Reshaping an antibody against a Nanoarchaeota ferredoxin

A proline, set between a cysteine and a valine just beyond a helix, marks this site on a ferredoxin from Nanoarchaeota. The starting antibody Fv covers it with the heavy chain (HC), while the light chain (LC) reaches across to strands bearing acidic and aromatic residues.

Target sequence: MSKYFIDIDYNKCINCLACYLIDKDDFDIVNNRIKIKNRFISDDKSINNVKKASEACPVNAIYYEEIS

Starting design: VH: EVQLQQSGPELVKPGASVKMSCKASGYDFLLFAMHWNKQSHGKSLEWIGYILALLGITGYNHKFKGKATLTVDKSSSTAYMDVRTLTSEDSAVYYCGRMGPPYSNYWGQGTTLTVSS VL: DVLMTQTPLSLPVSLGDQASISCRSSQTLLRGLHRRNLEWYLQKPGQSPKLLIYKVKNSYSGVPDRFSGSGSGTDFTLKISRVEAEDLGVYYCFQTLSKEWTFGGGTKLEIK

Predicted complex (target, then binder):
């Protein structure tokens, strides 16, 4: 079963919310700040959406890694 | 297919300004930041900054603050860079590109700027 | 600023040789277990730069398997196992650790 760990480097993040606008299922806005809903995901839709959100991040602050 | 078409070469005098363009197609222009890079003849690349069109958010390398200004026209999917108070040190090829995560790496063909007395 | 130092500046090779290009950063480009902030680009003559390697060691789409990246902390290496004519050009390392991204000075891979 493929499982991914999702991470945001808040030292890089500029809180532009692009990742939320691309992938509302996996990112939240809490007190006007971006937050990961679930740090561990395994469904194909979420994995693909997180990858797209990471590609869109202007500061490369979103990381994901497959966990074996 | 993603395409980034940059404006043609510019020959300008010192002290002037120049505005170059980068027209994007084949992707959602609003959601993916446009980055700009400078390459002086025979030298390495320098990252200038980015603009995220949806929110009009920019970030600049401190070396280019006040020198370069990044804007967009959302209706034409076109990014612009304005370089002001030109000197010979501004002579370079300037690239627009998508440079975020490694799955979306696309560069324009470059715009050559020559600043000459 | 995160300074990126490449060596050598010029690397003459014969076709079929192994080539090794080094990049050193002034700060660690690893932040935590998963945050690897180093890329390699190739700029062939007359072309814009093209991504080869991201996250230190991951090949970008369409990149031949003769290219490999390695390293950790501040010391990184790009290796080409068998140099081909299409591999000639200038190689750049590139850091995405900081808010202001920087390239290395470049390494020109050229025929002896």
């Amino acid at each position: 079963m493929s499982k991914y760990f999702i991470d945001i480097d808040y030292n890089k993040c500029i809180n532009c919310l692009a990742c939320y606008l691309i992938d509302k299922d996996d990112f939240d806005i809490v007190n006007n700040r971006i937050k990961i809903k679930n740090r561990f995901i395994s469904d194909d839709k979420s994995i693909n959406n997180v990858k797209k959100a990471s590609e869109a991040c202007p500061v490369n602050a979103i990381y994901y890694e497959e966990i074996s | 297919e993603v395409q980034l078409q940059q404006s043609g070469p510019e020959l300008v005098k010192p002290g002037a300004s120049v505005k170059m363009s980068c027209k994007a197609s084949g992707y959602d222009f609003l959601l993916f930041a446009m980055h700009w890079n400078k390459q002086s003849h025979g030298k390495s690349l320098e990252w200038i900054g980015y603009i995220l069109a949806l929110l009009g958010i920019t970030g600049y390398n401190h070396k280019f603050k006040g020198k370069a200004t990044l804007t967009v026209d959302k209706s034409s999917s076109t990014a612009y860079m304005d370089v002001r108070t030109l000197t010979s040190e501004d002579s370079a090829v300037y690239y627009c590109g998508r440079m975020g995560p490694p799955y979306s790496n696309y560069w324009g063909q470059g715009t050559t700027l020559t600043v000459s007395s | 600023d995160v300074l990126m130092t490449q060596t050598p500046l010029s690397l003459p090779v014969s076709l079929g040789d192994q080539a090794s290009i080094s990049c050193r950063s002034s700060q660690t480009l690893l932040r935590g277990l998963h945050r690897r902030n180093l890329e390699w680009y190739l700029q062939k003559p007359g072309q814009s730069p093209k991504l080869l390697i991201y996250k230190v060691k991951n090949s970008y789409s369409g990149v031949p398997d003769r290219f490999s990246g390695s390293g950790s902390g501040t010391d990184f290496t790009l290796k080409i196992s068998r140099v081909e004519a299409e591999d000639l050009g200038v190689y750049y390392c590139f850091q995405t650790l900081s808010k202001e991204w920087t390239f290395g000075g470049g390494t020109k891979l050229e025929i002896k």

All structures and binding outcomes here are computed predictions, not laboratory measurements. Numbering is sequential along each chain. Antibody residues carry HC or LC, and unlabelled residues belong to the target. Each step modifies the baseline, the best design so far, and its substitutions carry forward only if it becomes the new baseline.

1. Problem: HC Y103 rests against E55, and LC W101 against V59 and N60. What do HC Y103D and LC W101F do? Solution: They are predicted to be tolerated, and the baseline stays. The smaller LC F101 keeps only V59. HC D103 brings negative charge near E55, perhaps offset by its backbone hydrogen bond to that residue.

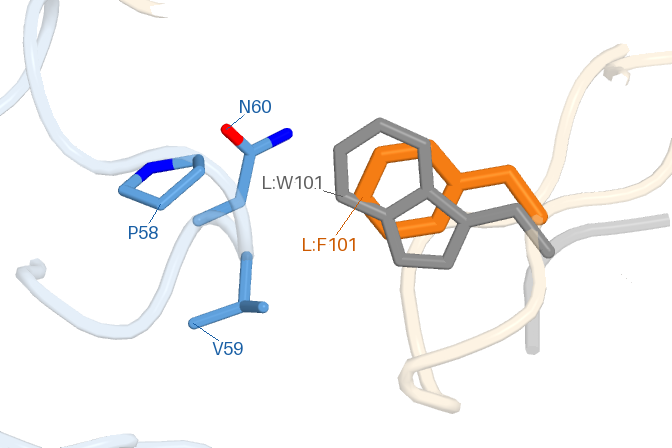
LC W101F near P58, V59 and N60, with the old side chain gray, the new one orange and target residues blue. Only one of the repeated predictions is pictured each time, with dashes for its possible hydrogen bonds; the discussion ignores those that don't recur across predictions.

2. Problem: HC A33 sits against P58, and LC K99 grazes N11. How do HC A33M and LC K99S fare? Solution: The design ranks far worse. It cannot be placed reliably on the target, so its contacts are unknown. Methionine may be too long for the space beside P58, although neither substitution is tested alone.

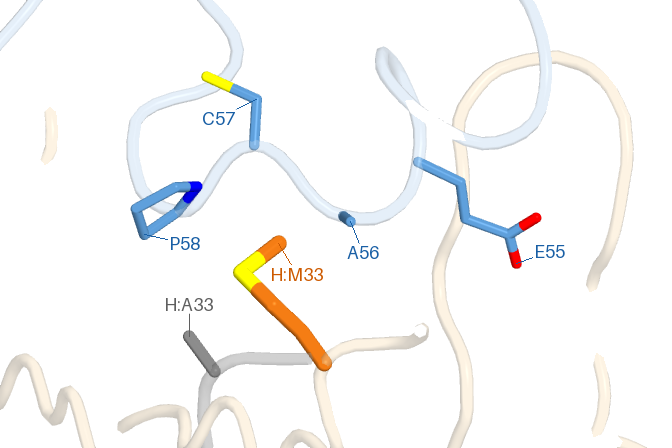
HC A33M with target residues E55, A56, C57 and P58.

3. Problem: HC Y50 covers P58 and V59, while HC Y103 meets E55. What follows from HC Y50D and HC Y103F? Solution: This is a much poorer predicted binder, with no dependable model of the complex. Placing a charge against nonpolar P58 and V59 seems a likelier cause than removing a hydroxyl.

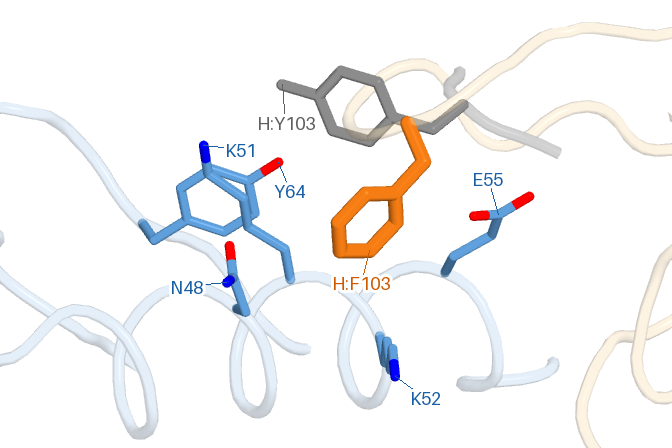
HC Y103F with K51, K52, E55 and Y64.

4. Problem: HC P101 brushes S54 and N60, and LC H34 lies against F5 and E65. What is the effect of HC P101H with LC H34F? Solution: The pair is predicted to improve binding and becomes the baseline. HC H101, in CDR-H3, hydrogen bonds to the backbone of S54, E55 and C57, which proline has no donor to do. LC F34 adds nonpolar contact with I67. Either gain could contribute.

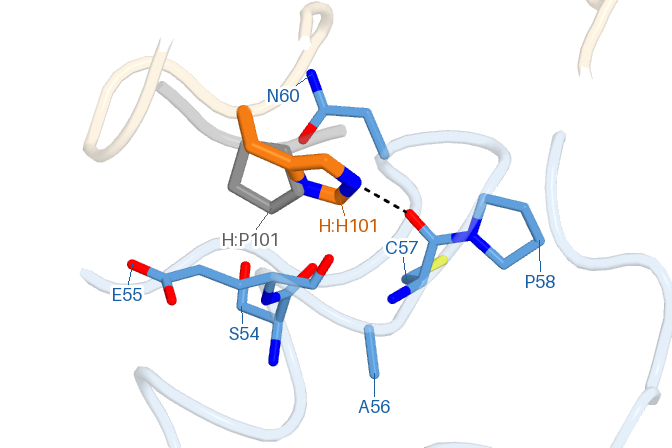
HC P101H beside S54, E55, C57 and N60.

5. Problem: In CDR-H1, HC F32 touches E55 and HC A33 touches P58. Where do HC F32Y and HC A33P leave the design? Solution: It ranks better and is the new baseline. HC Y32 adds a hydrogen bond to E55, and HC P33 contacts A56 as well as P58. Proline's compact ring may fill the space and steady the loop, but the two effects cannot be separated.

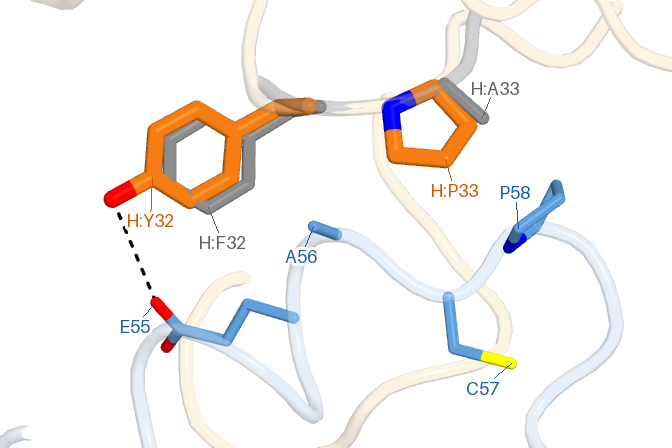
HC A33P and HC F32Y beside E55, A56, C57 and P58.

6. Problem: HC I57 leans on C16, and LC N37 hydrogen bonds to Y63. What happens with HC I57S and LC N37D? Solution: They are predicted to be severely damaging. HC S57 loses C16. LC D37 keeps Y63 and forms a salt bridge with K12, but sits near acidic D9, while LC R36 loses its bridge to E65. Lost nonpolar contact and charge repulsion may both matter.

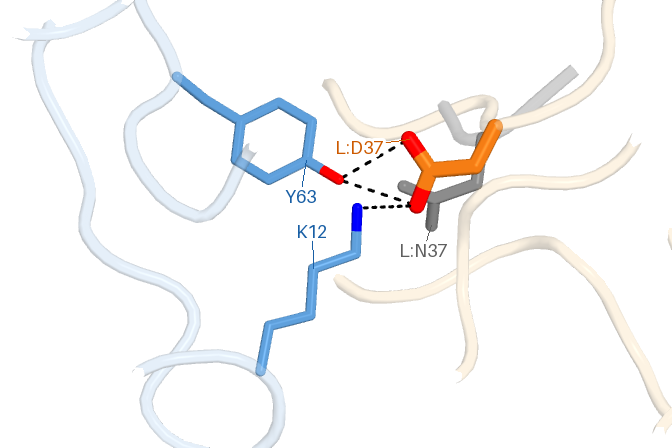
LC N37D with K12 and Y63.

7. Problem: HC L55 contacts C16 and A18, HC I57 contacts C16, and HC Y103 now rests on Y64. How do HC L55V, HC I57V and HC Y103R compare? Solution: Together they are predicted to be advantageous, and all three enter the baseline. The valines preserve their positions' contacts with less bulk. HC R103 lies along K51 and E55, and both it and HC R98 form salt bridges with E55. That charge pairing plausibly helps, as may a new contact between HC L54 and A18.

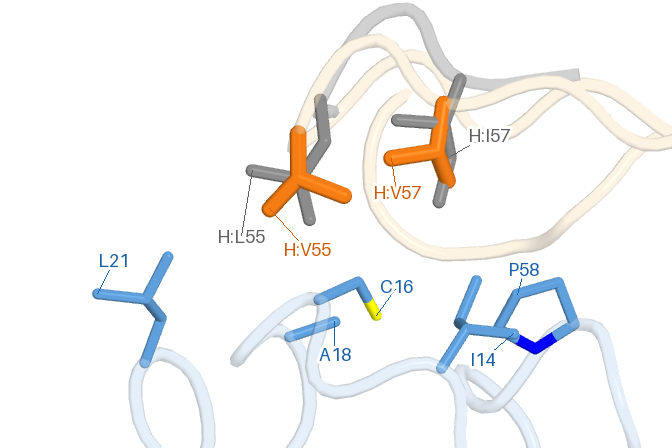
HC L55V and HC I57V near I14, C16, A18 and L21.

8. Problem: HC Y50 spans P58 and V59, and LC K99 now lies against K12. What comes of HC Y50V with LC K99D? Solution: The design ranks worse. HC V50 reaches only P58, LC D99 makes no lasting contact, and HC R98 loses its bridge to E55. Removing the aromatic ring or the K12 contact could account for the drop.

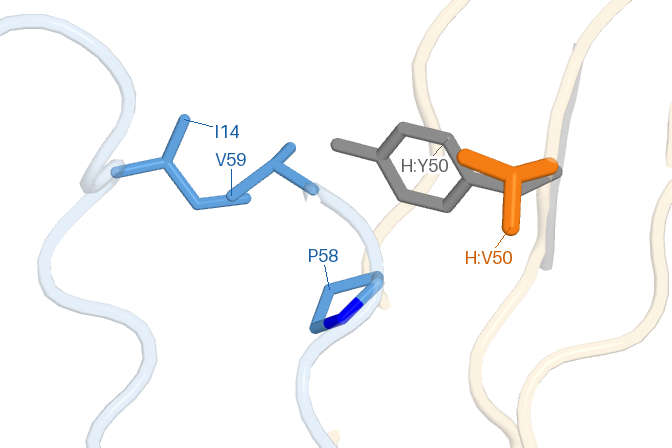
HC Y50V near I14, P58 and V59.

9. Problem: In CDR-L3, LC L97 skims K12 while LC K99 meets it more fully. What do LC L97Y and LC K99R change? Solution: Predicted binding is about the same, so the baseline stands. LC R99 hydrogen bonds to the backbone of N11, K12 and C13, and LC Y97 remains peripheral. The new bonds may merely replace bonds to water.

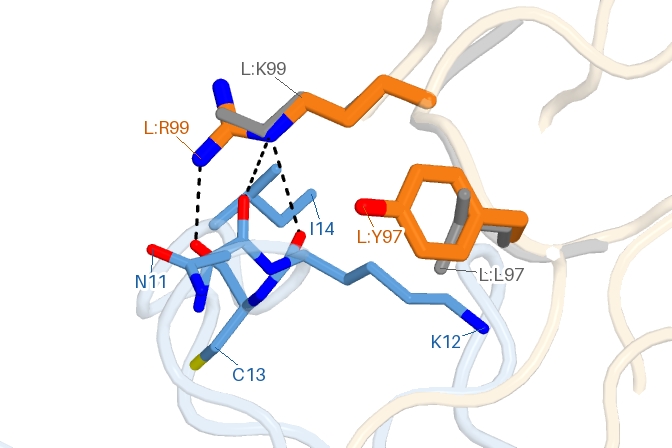
LC K99R and LC L97Y beside N11, K12, C13 and I14.

10. Problem: HC G100 and LC T96 hydrogen bond through their backbones to N60 and K12 respectively, and HC S104 bonds to E55. How do HC G100D, HC S104H and LC T96G fare? Solution: They are predicted to impair binding greatly. LC G96 keeps its bond, but both HC positions lose theirs, and the links from HC R98 to E55 and HC H101 to S54 disappear. Larger side chains, one of them acidic, probably disturb CDR-H3 around E55.

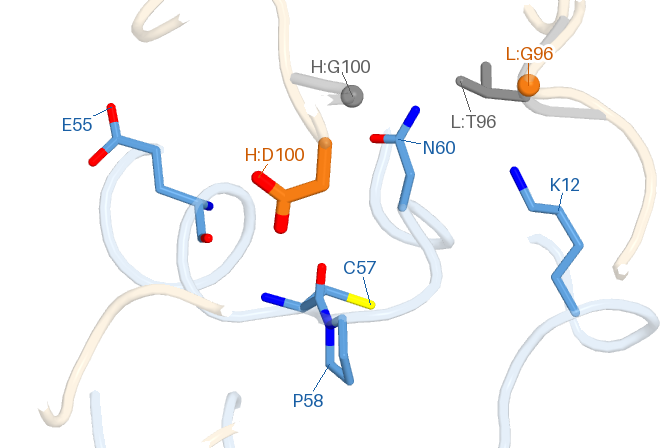
HC G100D and LC T96G with K12, E55 and N60.

11. Problem: HC P33 fits against A56 and P58, while HC R103 touches K51 and pairs with E55. What results from HC P33M and HC R103Y? Solution: The design ranks far worse, and no trustworthy bound arrangement emerges. Tyrosine cannot form a salt bridge, and the resemblance to step 2 suggests that methionine crowds this spot.

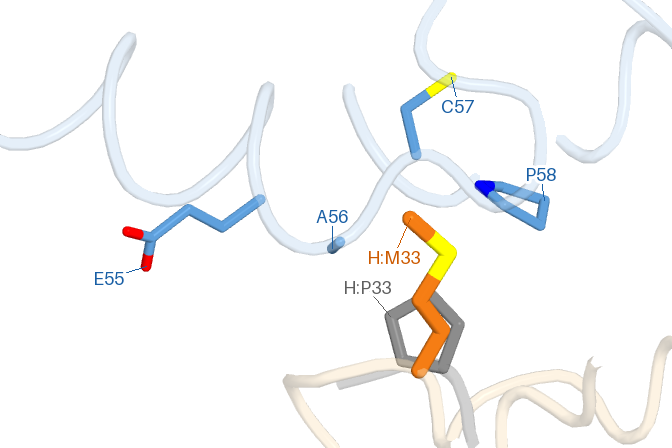
HC P33M with E55, A56, C57 and P58.

12. Problem: HC Y50 contacts P58 and V59, and LC F34 contacts F5, E65 and I67. What about HC Y50H with LC F34Y? Solution: The pair is predicted to be tolerated, without replacing the baseline. LC Y34 keeps all three partners. HC H50 loses V59, as valine does in step 8, so a flat ring against P58 may matter more than reaching V59.

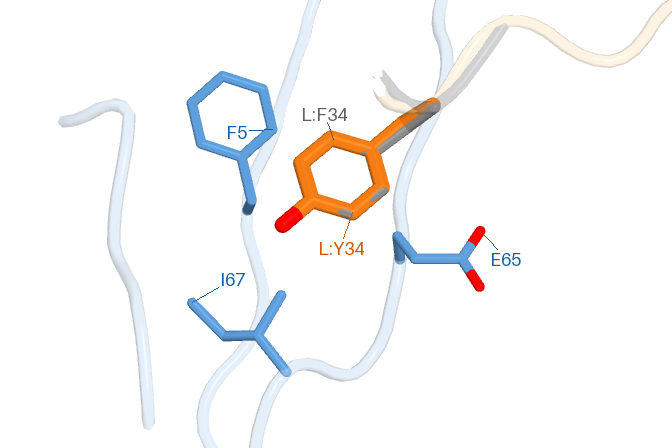
LC F34Y beside F5, E65 and I67.

13. Problem: HC R98 and HC R103 both form salt bridges with E55. How does the design respond to HC R98K and HC R103Y? Solution: It is a poorer predicted binder. HC K98 scarcely reaches E55, HC Y103 settles on Y64, and HC H101 loses S54 and Y64. Losing both bridges is a likely cause, with lysine's charge apparently insufficient to hold the pairing.

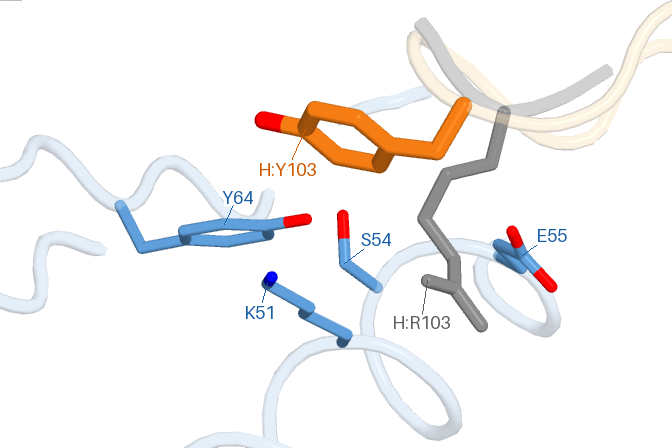
HC R103Y among K51, S54, E55 and Y64.

14. Problem: HC H101 hydrogen bonds to S54 and touches E55 and Y64, while LC L97 grazes K12. What do HC H101Q and LC L97E do? Solution: The design ranks about level, leaving the baseline in place. HC Q101 bonds to S54 and N60, and LC E97 stays marginal. Glutamine seems able to fill histidine's polar role, although HC R98 loses its bridge to E55.

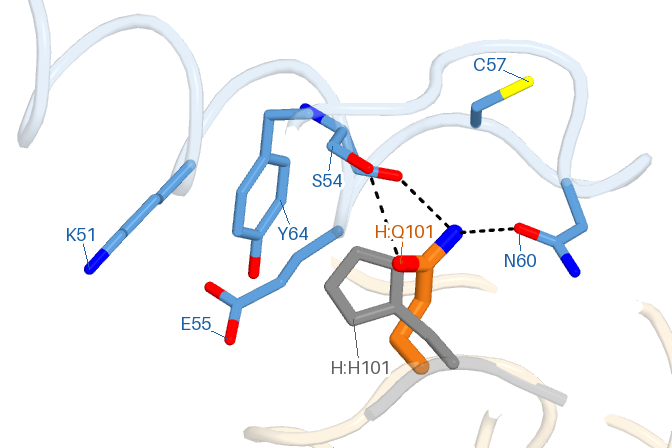
HC H101Q near S54, E55, N60 and Y64.

15. Problem: HC P33 meets A56 and P58, and LC R31 lightly touches N11. What is the effect of HC P33I and LC R31S? Solution: They are predicted to be damaging. HC I33 adds C57, but HC Y50, HC L52 and HC V57 lose V59, P58 and C16 respectively. LC S31 has no stable partner. The branched isoleucine may push neighbouring CDR-H2 away from the target.

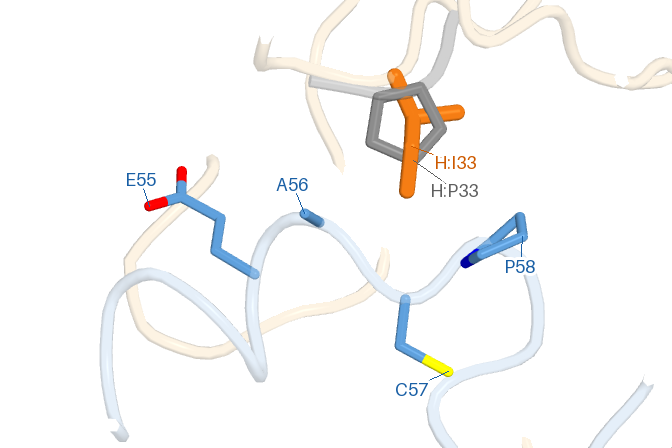
HC P33I beside E55, A56, C57 and P58.

16. Problem: HC Y32 and HC R103 engage E55, while LC R35 bridges to D7 and D9 and bonds to the I8 backbone. How do HC Y32G, HC R103W and LC R35H fare? Solution: The design ranks worse. HC G32 loses contact, and HC W103 touches K51 and E55 and bonds to Y64. LC H35 hydrogen bonds to D7. The lost salt bridges probably outweigh a new one from LC R31 to D9.

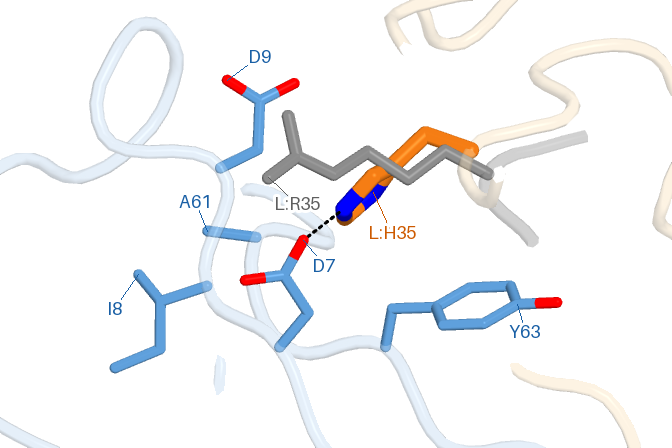
LC R35H near D7, I8, D9 and Y63.

17. Problem: LC L97 brushes K12, and LC K99 rests against it. What follows from LC L97Q and LC K99H? Solution: Predicted binding hardly changes, and the baseline remains. LC H99 keeps K12 and bonds to the N11 backbone, while LC Q97 makes only glancing contact. This edge of the interface appears permissive.

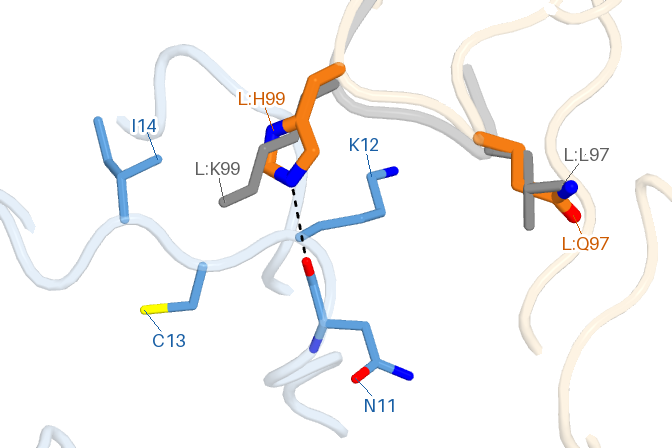
LC K99H and LC L97Q beside N11, K12, C13 and I14.

The best design is the baseline from step 7, which ranks far better than the start. It carries HC F32Y, HC A33P, HC L55V, HC I57V, HC P101H, HC Y103R and LC H34F.

Final design: VH: EVQLQQSGPELVKPGASVKMSCKASGYDFLLYPMHWNKQSHGKSLEWIGYILALVGVTGYNHKFKGKATLTVDKSSSTAYMDVRTLTSEDSAVYYCGRMGHPRSNYWGQGTTLTVSS VL: DVLMTQTPLSLPVSLGDQASISCRSSQTLLRGLFRRNLEWYLQKPGQSPKLLIYKVKNSYSGVPDRFSGSGSGTDFTLKISRVEAEDLGVYYCFQTLSKEWTFGGGTKLEIK

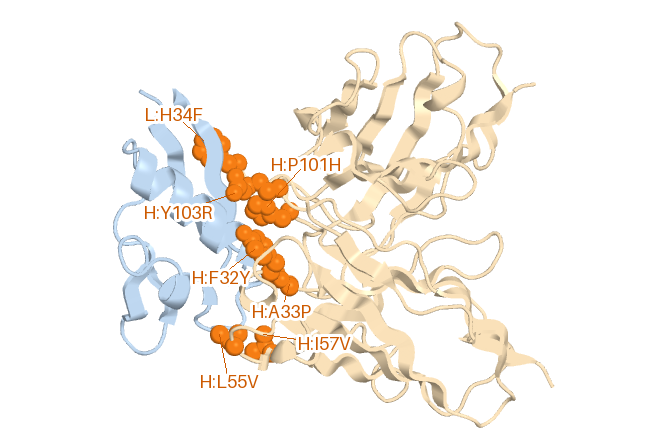
The final complex, with the target pale blue, the binder pale orange and side chains that differ from the start as orange spheres.

The predictions favor surrounding E55 with arginines at HC 98 and HC 103, supported by HC Y32, and placing a hydrogen bonding histidine or glutamine at HC 101 beside S54. Around P58 they favor compact proline at HC 33 and a ring at HC 50, with small nonpolar side chains at HC 55 and HC 57 covering C16. Along the strands, they favor phenylalanine or tyrosine at LC 34 against F5 and I67, with positive LC R35, LC R36 and LC K55 facing D7, D9 and E65. LC 97 accepts varied side chains, and LC 99 accepts lysine, arginine or histidine.

Because substitutions come in groups, these preferences are inferences. The predictions argue against bulk at HC 33, enlarging HC G100 and HC S104 together, serine at HC 57, aspartate at HC 50 or LC 37, and leaving E55 without a positive partner.